The site on the ribonuclease P protein component posed a problem of mixed chemistry. Built from loops, strands and parts of helices, it placed hydrophobic side chains beside charges of both signs and backbone groups available for hydrogen bonding. A binder, here a nanobody, had to accommodate all of these at once. All structures and outcomes described here were computed, and none was measured in an experiment.

Target sequence: MSLPGVGGRDGNASERSPFPPRLRLTSRRQYQAVYKNGRRTGTMSFTMFGLPNDQGGPRLGITVTRKVGNAVRRNRIKRLFREIFRQNLHQFDAALDLVINAHRGIDTDQFRALESEFLITFRRLARGTRN

Starting nanobody: QVQLQESGGGLVQAGGSLRLSCAKSGRTSSIAVTGWFRQAPGKEREFVAAILGWSGYTNYADSVKGRFTILRDKGMNTAYLQMNSLEPEDTAVYYCAASRAWTFRPEKFVFWGQGTQVTVSS

Predicted complex (target, then binder):
Amino acid sequence: MSLPGVGGRDGNASERSPFPPRLRLTSRRQYQAVYKNGRRTGTMSFTMFGLPNDQGGPRLGITVTRKVGNAVRRNRIKRLFREIFRQNLHQFDAALDLVINAHRGIDTDQFRALESEFLITFRRLARGTRN
Amino acid sequence: QVQLQESGGGLVQAGGSLRLSCAKSGRTSSIAVTGWFRQAPGKEREFVAAILGWSGYTNYADSVKGRFTILRDKGMNTAYLQMNSLEPEDTAVYYCAASRAWTFRPEKFVFWGQGTQVTVSS
């Protein structure tokens, strides 16, 4: 059964992929399990939480609170992380449920820098030990 | 170097219980996930249960949910598999295994014990 979600094209990239329900966390219970039991690490732009799953691949949840910005900014931040995640699926070799908590100062104009931060942060979580 | 040693296997009647132990030694700080796998005669090795090293979060195969519990002894480097309501289909060699990676993916378990036989008679 497919869950409601992003199924359309964003119109900003030369290649667009839908963000299917199987790649996202969709319930409060799933988010809470990651927050409670997962490992965390962060950058100046965001905190990443990661919890192993049995789903065969990674899933992404994104938390952007009102303290980060208005609805337009929050939606742009969510879209940015979804695109980073989608473009890099082949690099996520640990099946983790990931939650991203965006920080207020995140610079949404710096896609490649954020992409690099995202991947480095994921690799730190996936190792299972400290840096 | 991580070494894993299972114990606690044996013969038990259907409906009974058994507790397996896995002692971990060596560079155990490198272990992120500890798990149990099993292999019945003529079948492929299958995942049974796993536990995360520091948080205690668990994952179970559907066939054992509600009947088996994976546990750990903090500070003793020992994991356990409590098996209740055993069925003849649970008969297998049970292996303790460990992974350095933060994942439940079976292919990432790289440290293995020698196995302990569990036989469930009807």
């Amino acid at each position: 059964m497919s869950l409601p979600g992003v199924g359309g094209r964003d119109g900003n990239a030369s290649e667009r992929s839908p963000f299917p329900p199987r790649l996202r966390l969709t319930s409060r219970r799933q988010y809470q399990a990651v927050y409670k039991n997962g490992r965390r690490t962060g950058t100046m732009s965001f905190t990443m939480f990661g919890l192993p799953n049995d789903q065969g691949g990674p899933r992404l949840g994104i938390t952007v609170t009102r303290k980060v910005g208005n609805a337009v900014r929050r939606n742009r931040i969510k879209r940015l992380f979804r695109e980073i995640f989608r473009q890099n699926l082949h690099q996520f070799d640990a099946a983790l449920d990931l939650v991203i908590n965006a920080h207020r100062g995140i610079d949404t104009d710096q896609f490649r820098a954020l992409e690099s931060e995202f991947l480095i942060t994921f690799r730190r979580l996936a190792r299972g030990t400290r840096n | 170097q991580v070494q894993l040693q299972e114990s606690g296997g044996g013969l038990v009647q259907a409906g009974g219980s058994l507790r397996l132990s896995c002692a971990k030694s060596g560079r155990t700080s490198s272990i992120a996930v500890t798990g149990w796998f099993r292999q019945a005669p003529g079948k492929e090795r299958e995942f049974v249960a796993a536990i995360l090293g520091w948080s205690g979060y668990t994952n179970y195969a559907d066939s054992v949910k509600g009947r088996f519990t994976i546990l750990r002894d903090k500070g003793m480097n020992t994991a356990y598999l409590q098996m209740n309501s055993l069925e003849p289909e649970d008969t297998a060699v049970y292996y303790c295994a460990a992974s350095r990676a933060w994942t439940f993916r079976p292919e990432k378990f790289v440290f293995w014990g020698q196995g302990t036989q569990v036989t469930v008679s009807s």

Residues are numbered sequentially along each chain, without an antibody numbering scheme. In the starting model, the binder's CDR2 lay along target residues Asn37 to Arg39 and Leu51 to Asp54, while CDR3 reached Pro52, the stretch from Asp93 to Leu96, and Ala126. Every swap was made in the binder, and each candidate was compared with the working design, the best one up to that point.

## Candidate 1: W102D

The calculation strongly disfavored W102D. Trp102, in CDR3, had rested against the target's Arg39, Pro52, Leu96 and Ala126, with hydrogen bonds to the backbone of Gly50 and Ala126. With aspartate, the nanobody could not be placed reliably. A small carboxylate is costly to strip of water and probably suited this largely hydrophobic patch poorly, even with Arg39 nearby.

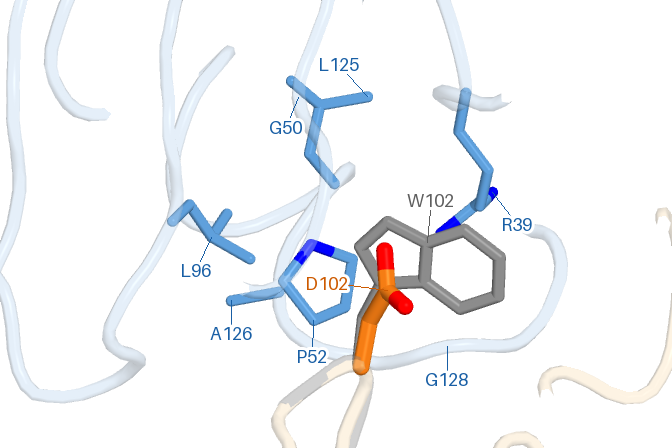
W102D overlaid on the earlier pose, with the old side chain in gray, the new one in orange and target residues, including Arg39, Pro52, Leu96 and Ala126, in blue. These views use one predicted model apiece and draw its polar contacts as dashes; the text counts only contacts that most of the models share.

## Candidate 2: S30K, Y57H and F104N

Together, S30K, Y57H and F104N were heavily disfavored. Ser30 in CDR1 had only grazed the target's Thr129, but Tyr57 in CDR2 had covered Asn37 and Leu51, and Phe104 in CDR3 had covered Pro52 and Asn53. No dependable complex emerged. Trading those rings for smaller polar groups was a plausible cause, although no swap could be blamed individually.

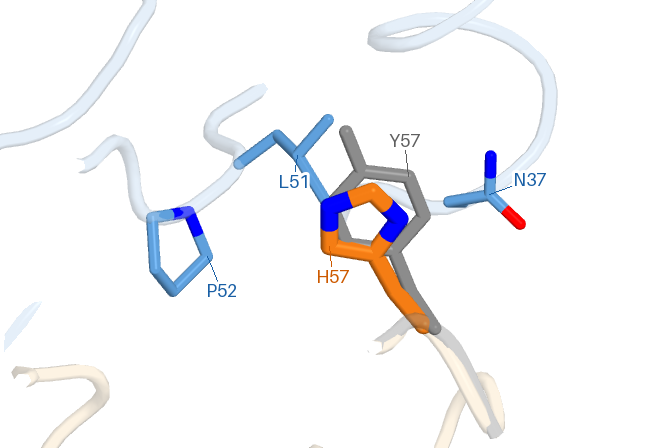
Y57H overlaid on the earlier pose, near target Asn37, Leu51 and Pro52.

## Candidate 3: W54F, W102L and F104W

The combination of W54F, W102L and F104W was favored and became the working design. Phe54 in CDR2 met the target's Gly38 and Arg39 as tryptophan had. Leu102 gave up Arg39 and the bond to Gly50 but retained Pro52, Leu96 and the backbone pairing with Ala126. Trp104 stayed against Pro52 and Asn53 and added a hydrogen bond to the Pro52 backbone, which an indole NH can donate and a phenyl ring cannot.

Elsewhere, binder residues Ala32, Thr103 and Arg105 lost contacts with Gly128, Ala94 and the Asp93 backbone, respectively. The gain belonged to the set of swaps as a whole.

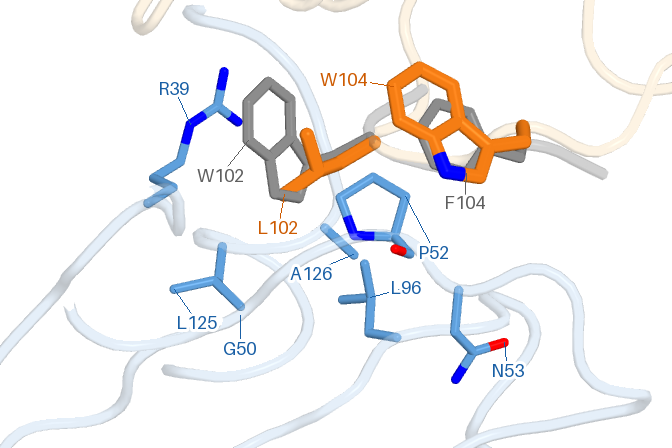
W102L and F104W with target residues including Arg39, Pro52, Asn53, Leu96 and Ala126.

## Candidate 4: R27H

R27H left the calculation essentially indifferent, and the working design stood. Arg27 in CDR1 had merely brushed the target's terminal Asn131, and histidine made no lasting contact. Although the binder's Leu102 picked up Arg39, position 27 seemed too peripheral to matter much.

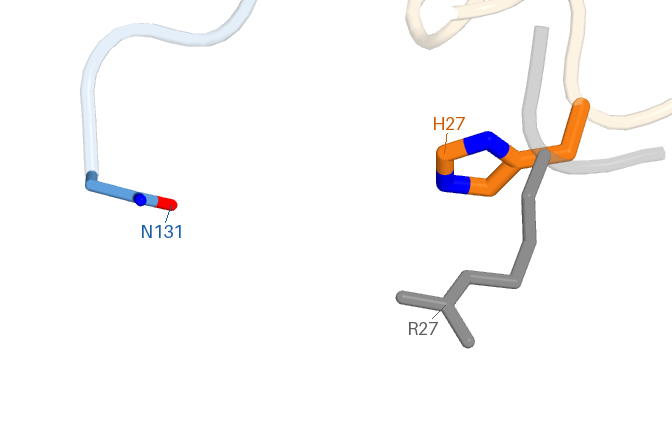
R27H beside target Asn131.

## Candidate 5: S55V

S55V was sharply disfavored. Ser55 in CDR2 had formed a hydrogen bond to the backbone of the target's Asn37, and the valine variant yielded no trustworthy placement. Valine has no polar side-chain group and branches close to the main chain, so either lost bonding or crowding could have been responsible.

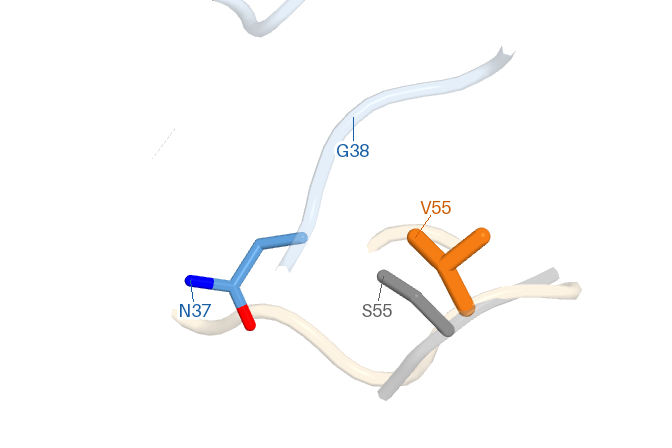
S55V overlaid on the earlier pose, near target Asn37 and Gly38.

## Candidate 6: L52K

The calculation disfavored L52K by a wide margin. The binder's Leu52, in CDR2, had sat against the target's Pro52, whereas the lysine variant found no convincing fit. A proline ring offers a hydrocarbon surface and nothing to balance a charge, which likely made it a poor neighbor for lysine.

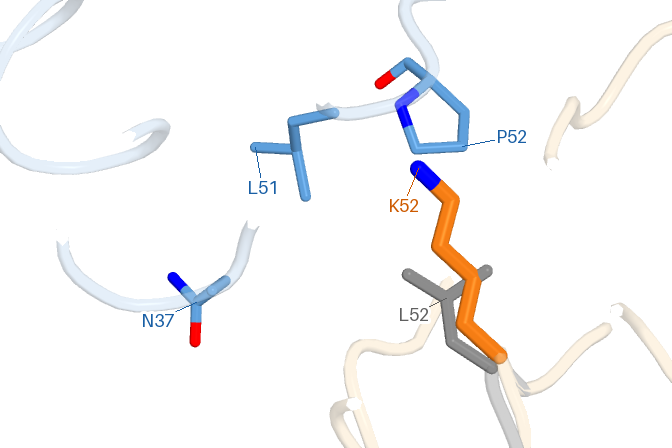
L52K overlaid on the earlier pose, near target Asn37, Leu51 and Pro52.

## Candidate 7: R105Q

R105Q was favored and was carried forward. Arg105 in CDR3 had bonded to the backbone of the target's Gly56, while glutamine made only light contact with Asp93, Ala94 and Ala95. The binder's Lys108 gained a hydrogen bond to the Asp93 backbone, and its Arg100 lost a backbone pairing with Gly128. The shorter, neutral residue may have let Lys108 settle against this loop, but the contacts did not fully explain the gain.

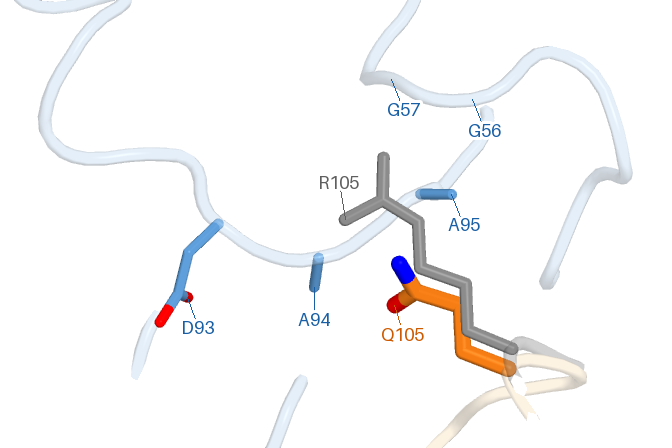
R105Q with target Gly56, Gly57, Asp93, Ala94 and Ala95.

## Candidate 8: A32R

With A32R, the candidate was strongly disfavored. Ala32 in CDR1 had been just within reach of the target's Arg39. The new arginine contacted Gly128 but brought its positive charge close to that of Arg39. The nanobody moved on the target, and its Lys108 lost the bond to Asp93. Charge repulsion was the likeliest explanation.

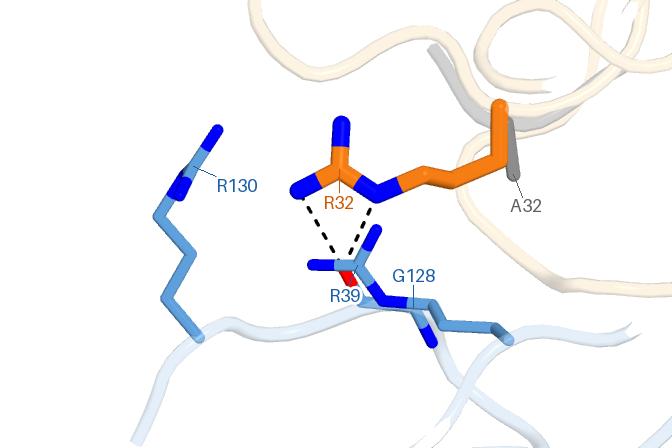
A32R with target Arg39, Gly128 and Arg130.

## Candidate 9: S55H

S55H was also heavily disfavored. Serine had touched the target's Asn37 and bonded to its backbone. Histidine kept the touch but bonded to the backbone of Lys36 instead, and the binder's Lys108 again let go of Asp93. A hydrogen bond alone was apparently insufficient here, perhaps because the ring was too bulky to preserve the local geometry.

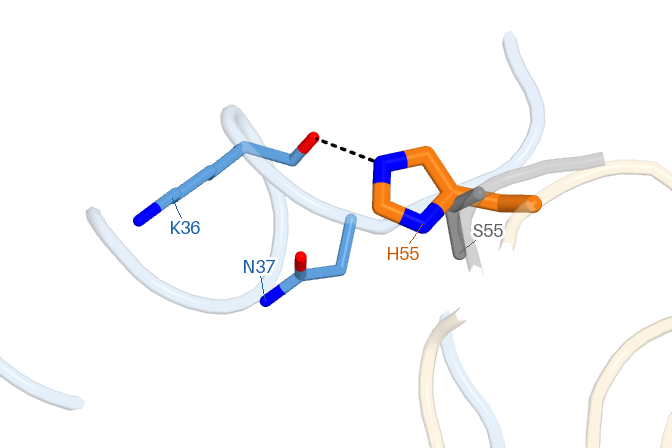
S55H beside target Lys36 and Asn37.

## Candidate 10: W104T

The calculation came down hard against W104T. Trp104 had spread over the target's Pro52 and Asn53 and bonded to the Pro52 backbone. With threonine, the position of the nanobody became uncertain. Aromatic faces stack well on proline, and this small side chain probably could not replace that surface.

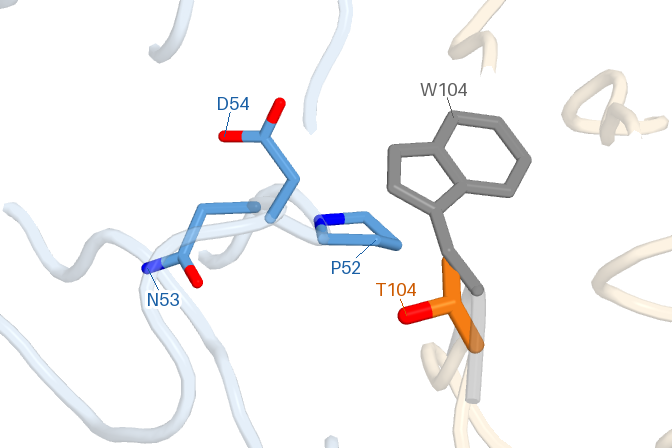
W104T near target Pro52, Asn53 and Asp54.

## Candidate 11: S55N and W104F

S55N with W104F was neither favored nor disfavored, so neither swap was kept. Asn55 preserved serine's hydrogen bond to the target's Asn37 backbone, though with less surface contact. Phe104 remained on Pro52 but lost the backbone bond and Asn53.

The nanobody settled differently, with its Arg100 pairing with the Gly128 backbone, Leu102 reaching Arg39 and Thr103 reaching Ala94. These gains may have offset the losses. At least in this pairing, a compact polar residue at 55 and a smaller ring at 104 were tolerated.

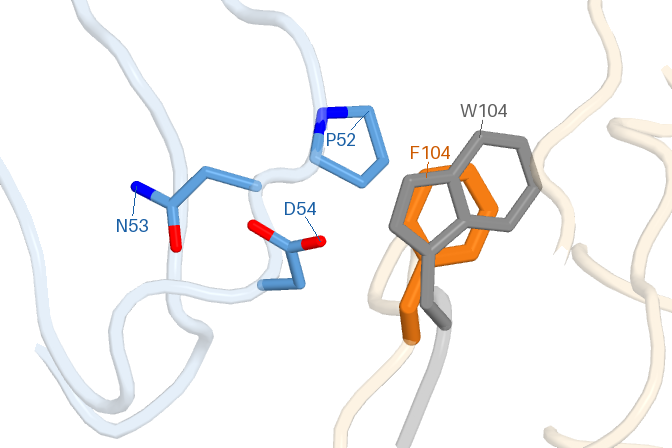
W104F near target Pro52, Asn53 and Asp54.

## Candidate 12: F54M and Q105R

Pairing F54M with Q105R was strongly disfavored. Position 54 exchanged a faint contact with the target's Gly38 for an equally faint one with Arg39. Arg105 bonded to the backbone of Gly56 and Asp93, where glutamine had only skimmed the surface, but the binder's Lys108 lost its own bond to Asp93. This agreed with the earlier preference for glutamine, although methionine may have shared the blame. Extra hydrogen bonds at one position did not guarantee a better design.

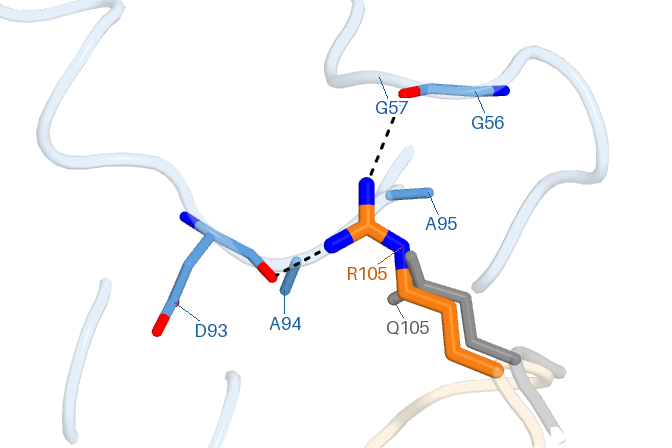
Q105R with target Gly56, Gly57, Asp93, Ala94 and Ala95.

## Candidate 13: R100K, L102R and W104F

The CDR3 swaps R100K, L102R and W104F were together sharply disfavored. Arg100 had lain at the fringe of the target's Arg127 and Gly128, Leu102 against Pro52, Leu96 and Ala126, and Trp104 against Pro52 and Asn53. The variant gave no credible complex. Since phenylalanine at 104 had been tolerated before and R100K conserved the charge, suspicion fell on Arg102, a cation in a hydrophobic patch beside Arg39. It was not tested alone.

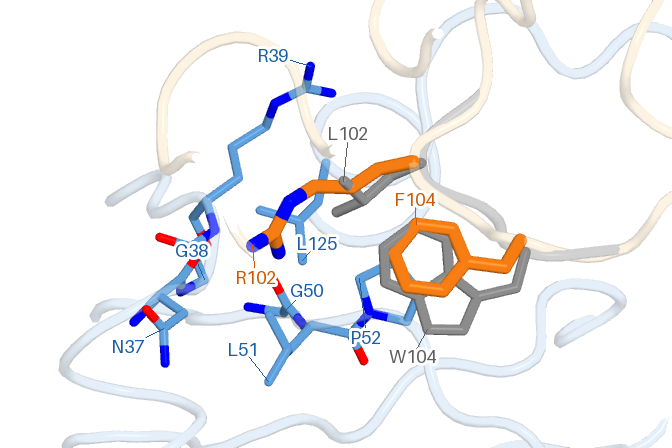
L102R and W104F overlaid on the earlier pose, near target residues including Arg39, Leu51, Pro52 and Leu125.

## Candidate 14: A32N and A101I

The calculation favored A32N with A101I, and both entered the working design. Each alanine had made only marginal contact. Asn32 now formed hydrogen bonds with the target's Arg39 and the Arg127 backbone, as a neutral amide can without the repulsion arginine faced. Ile101 in CDR3 laid its larger hydrocarbon surface against Ala94 and Arg127. The binder's Leu102 also reached Arg39, while Ser55 lost its bond to Asn37. Either swap, or both, could have driven the improvement.

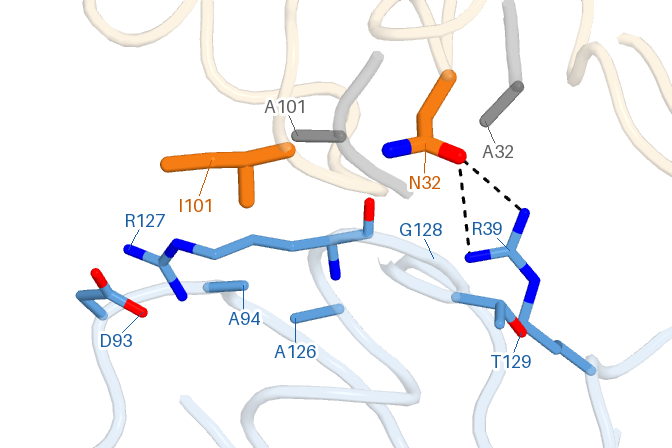
A32N and A101I with target residues including Arg39, Ala94, Ala126 and Arg127.

## Candidate 15: R100L

R100L was favored and joined the working design. Arginine and leucine alike made only glancing contact with the target's Ala126 and Arg127, so direct contacts did not account for the result. The binder's Ser29, in CDR1, gained a hydrogen bond from its backbone to Thr129. Removing a positive charge near Arg127 may have eased the approach of these loops.

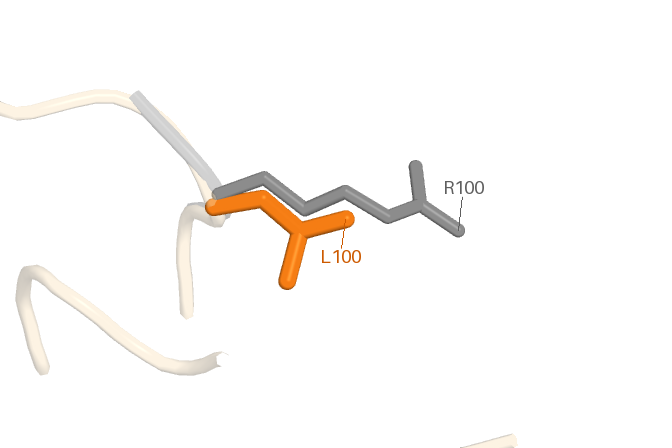
R100L, with no target residue close enough to be drawn.

## Candidate 16: S55T, Y57L and T103E

S55T, Y57L and T103E were, as a group, heavily disfavored, and no reliable arrangement was found. Ser55 had lightly touched the target's Asn37, Tyr57 had covered Asn37 and Leu51, and Thr103 in CDR3 had skirted Pro52, Ala94 and Ala95. Branching at 55, loss of the ring at 57 and a new charge beside nonpolar residues were all possible causes.

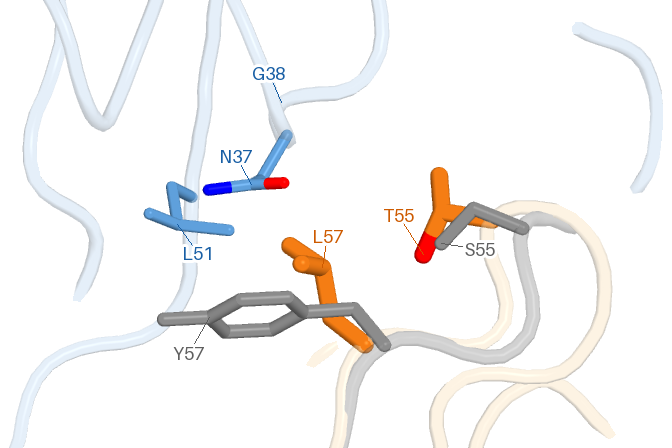
S55T and Y57L overlaid on the earlier pose, near target Asn37, Gly38 and Leu51.

## Candidate 17: Y57N

On its own, Y57N was strongly disfavored. Tyrosine had lain firmly against the target's Asn37 and Leu51, which asparagine scarcely reached. The binder's Ile101 gained contact with Ala94, but Ser29 lost its bond to Thr129. This spot appeared to need a broad ring, consistent with the earlier candidates carrying histidine or leucine here.

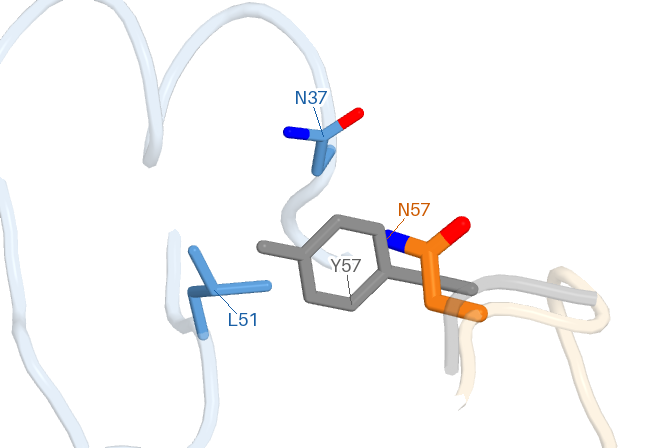
Y57N beside target Asn37 and Leu51.

## The resulting design and the target's preferences

Candidate 15 was the best overall, carrying A32N, W54F, R100L, A101I, W102L, F104W and R105Q. The calculation favored it greatly over the start and modelled its interface with confidence.

Final nanobody: QVQLQESGGGLVQAGGSLRLSCAKSGRTSSINVTGWFRQAPGKEREFVAAILGFSGYTNYADSVKGRFTILRDKGMNTAYLQMNSLEPEDTAVYYCAASLILTWQPEKFVFWGQGTQVTVSS

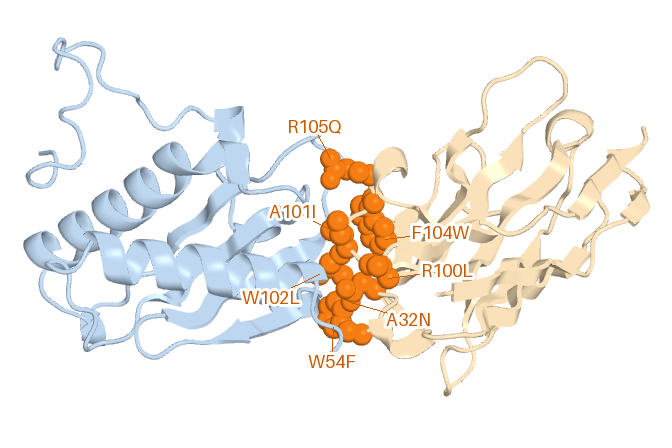
The final complex, with the target in pale blue, the binder in pale orange and the side chains that differ from the start as orange spheres.

The predictions favored a hydrophobic center around the target's Pro52. The binder supplied Leu52, a nonpolar Leu102 that also met Arg39, Leu96 and Ala126, and an aromatic residue at 104, where tryptophan could bond to the Pro52 backbone. Alongside, Tyr57 covered Asn37 and Leu51, and Phe54 met Gly38 and Arg39.

Around that center, the predictions favored mostly neutral side chains. Asn32 bonded to Arg39 and the backbone from Ala126 to Gly128, Ile101 leaned on Arg127, and leucine outdid arginine at 100. Gln105 bonded to the Ala95 backbone, leaving the charged Lys108 to engage the backbone of Asp93. Position 55 appeared to suit a compact, polar residue such as serine or asparagine.

The changes to avoid, by the same predictions, were charges at binder positions 52 and 102, arginine at 32 facing the target's Arg39, small polar replacements for the rings at 57 and 104, and bulk or early branching at 55.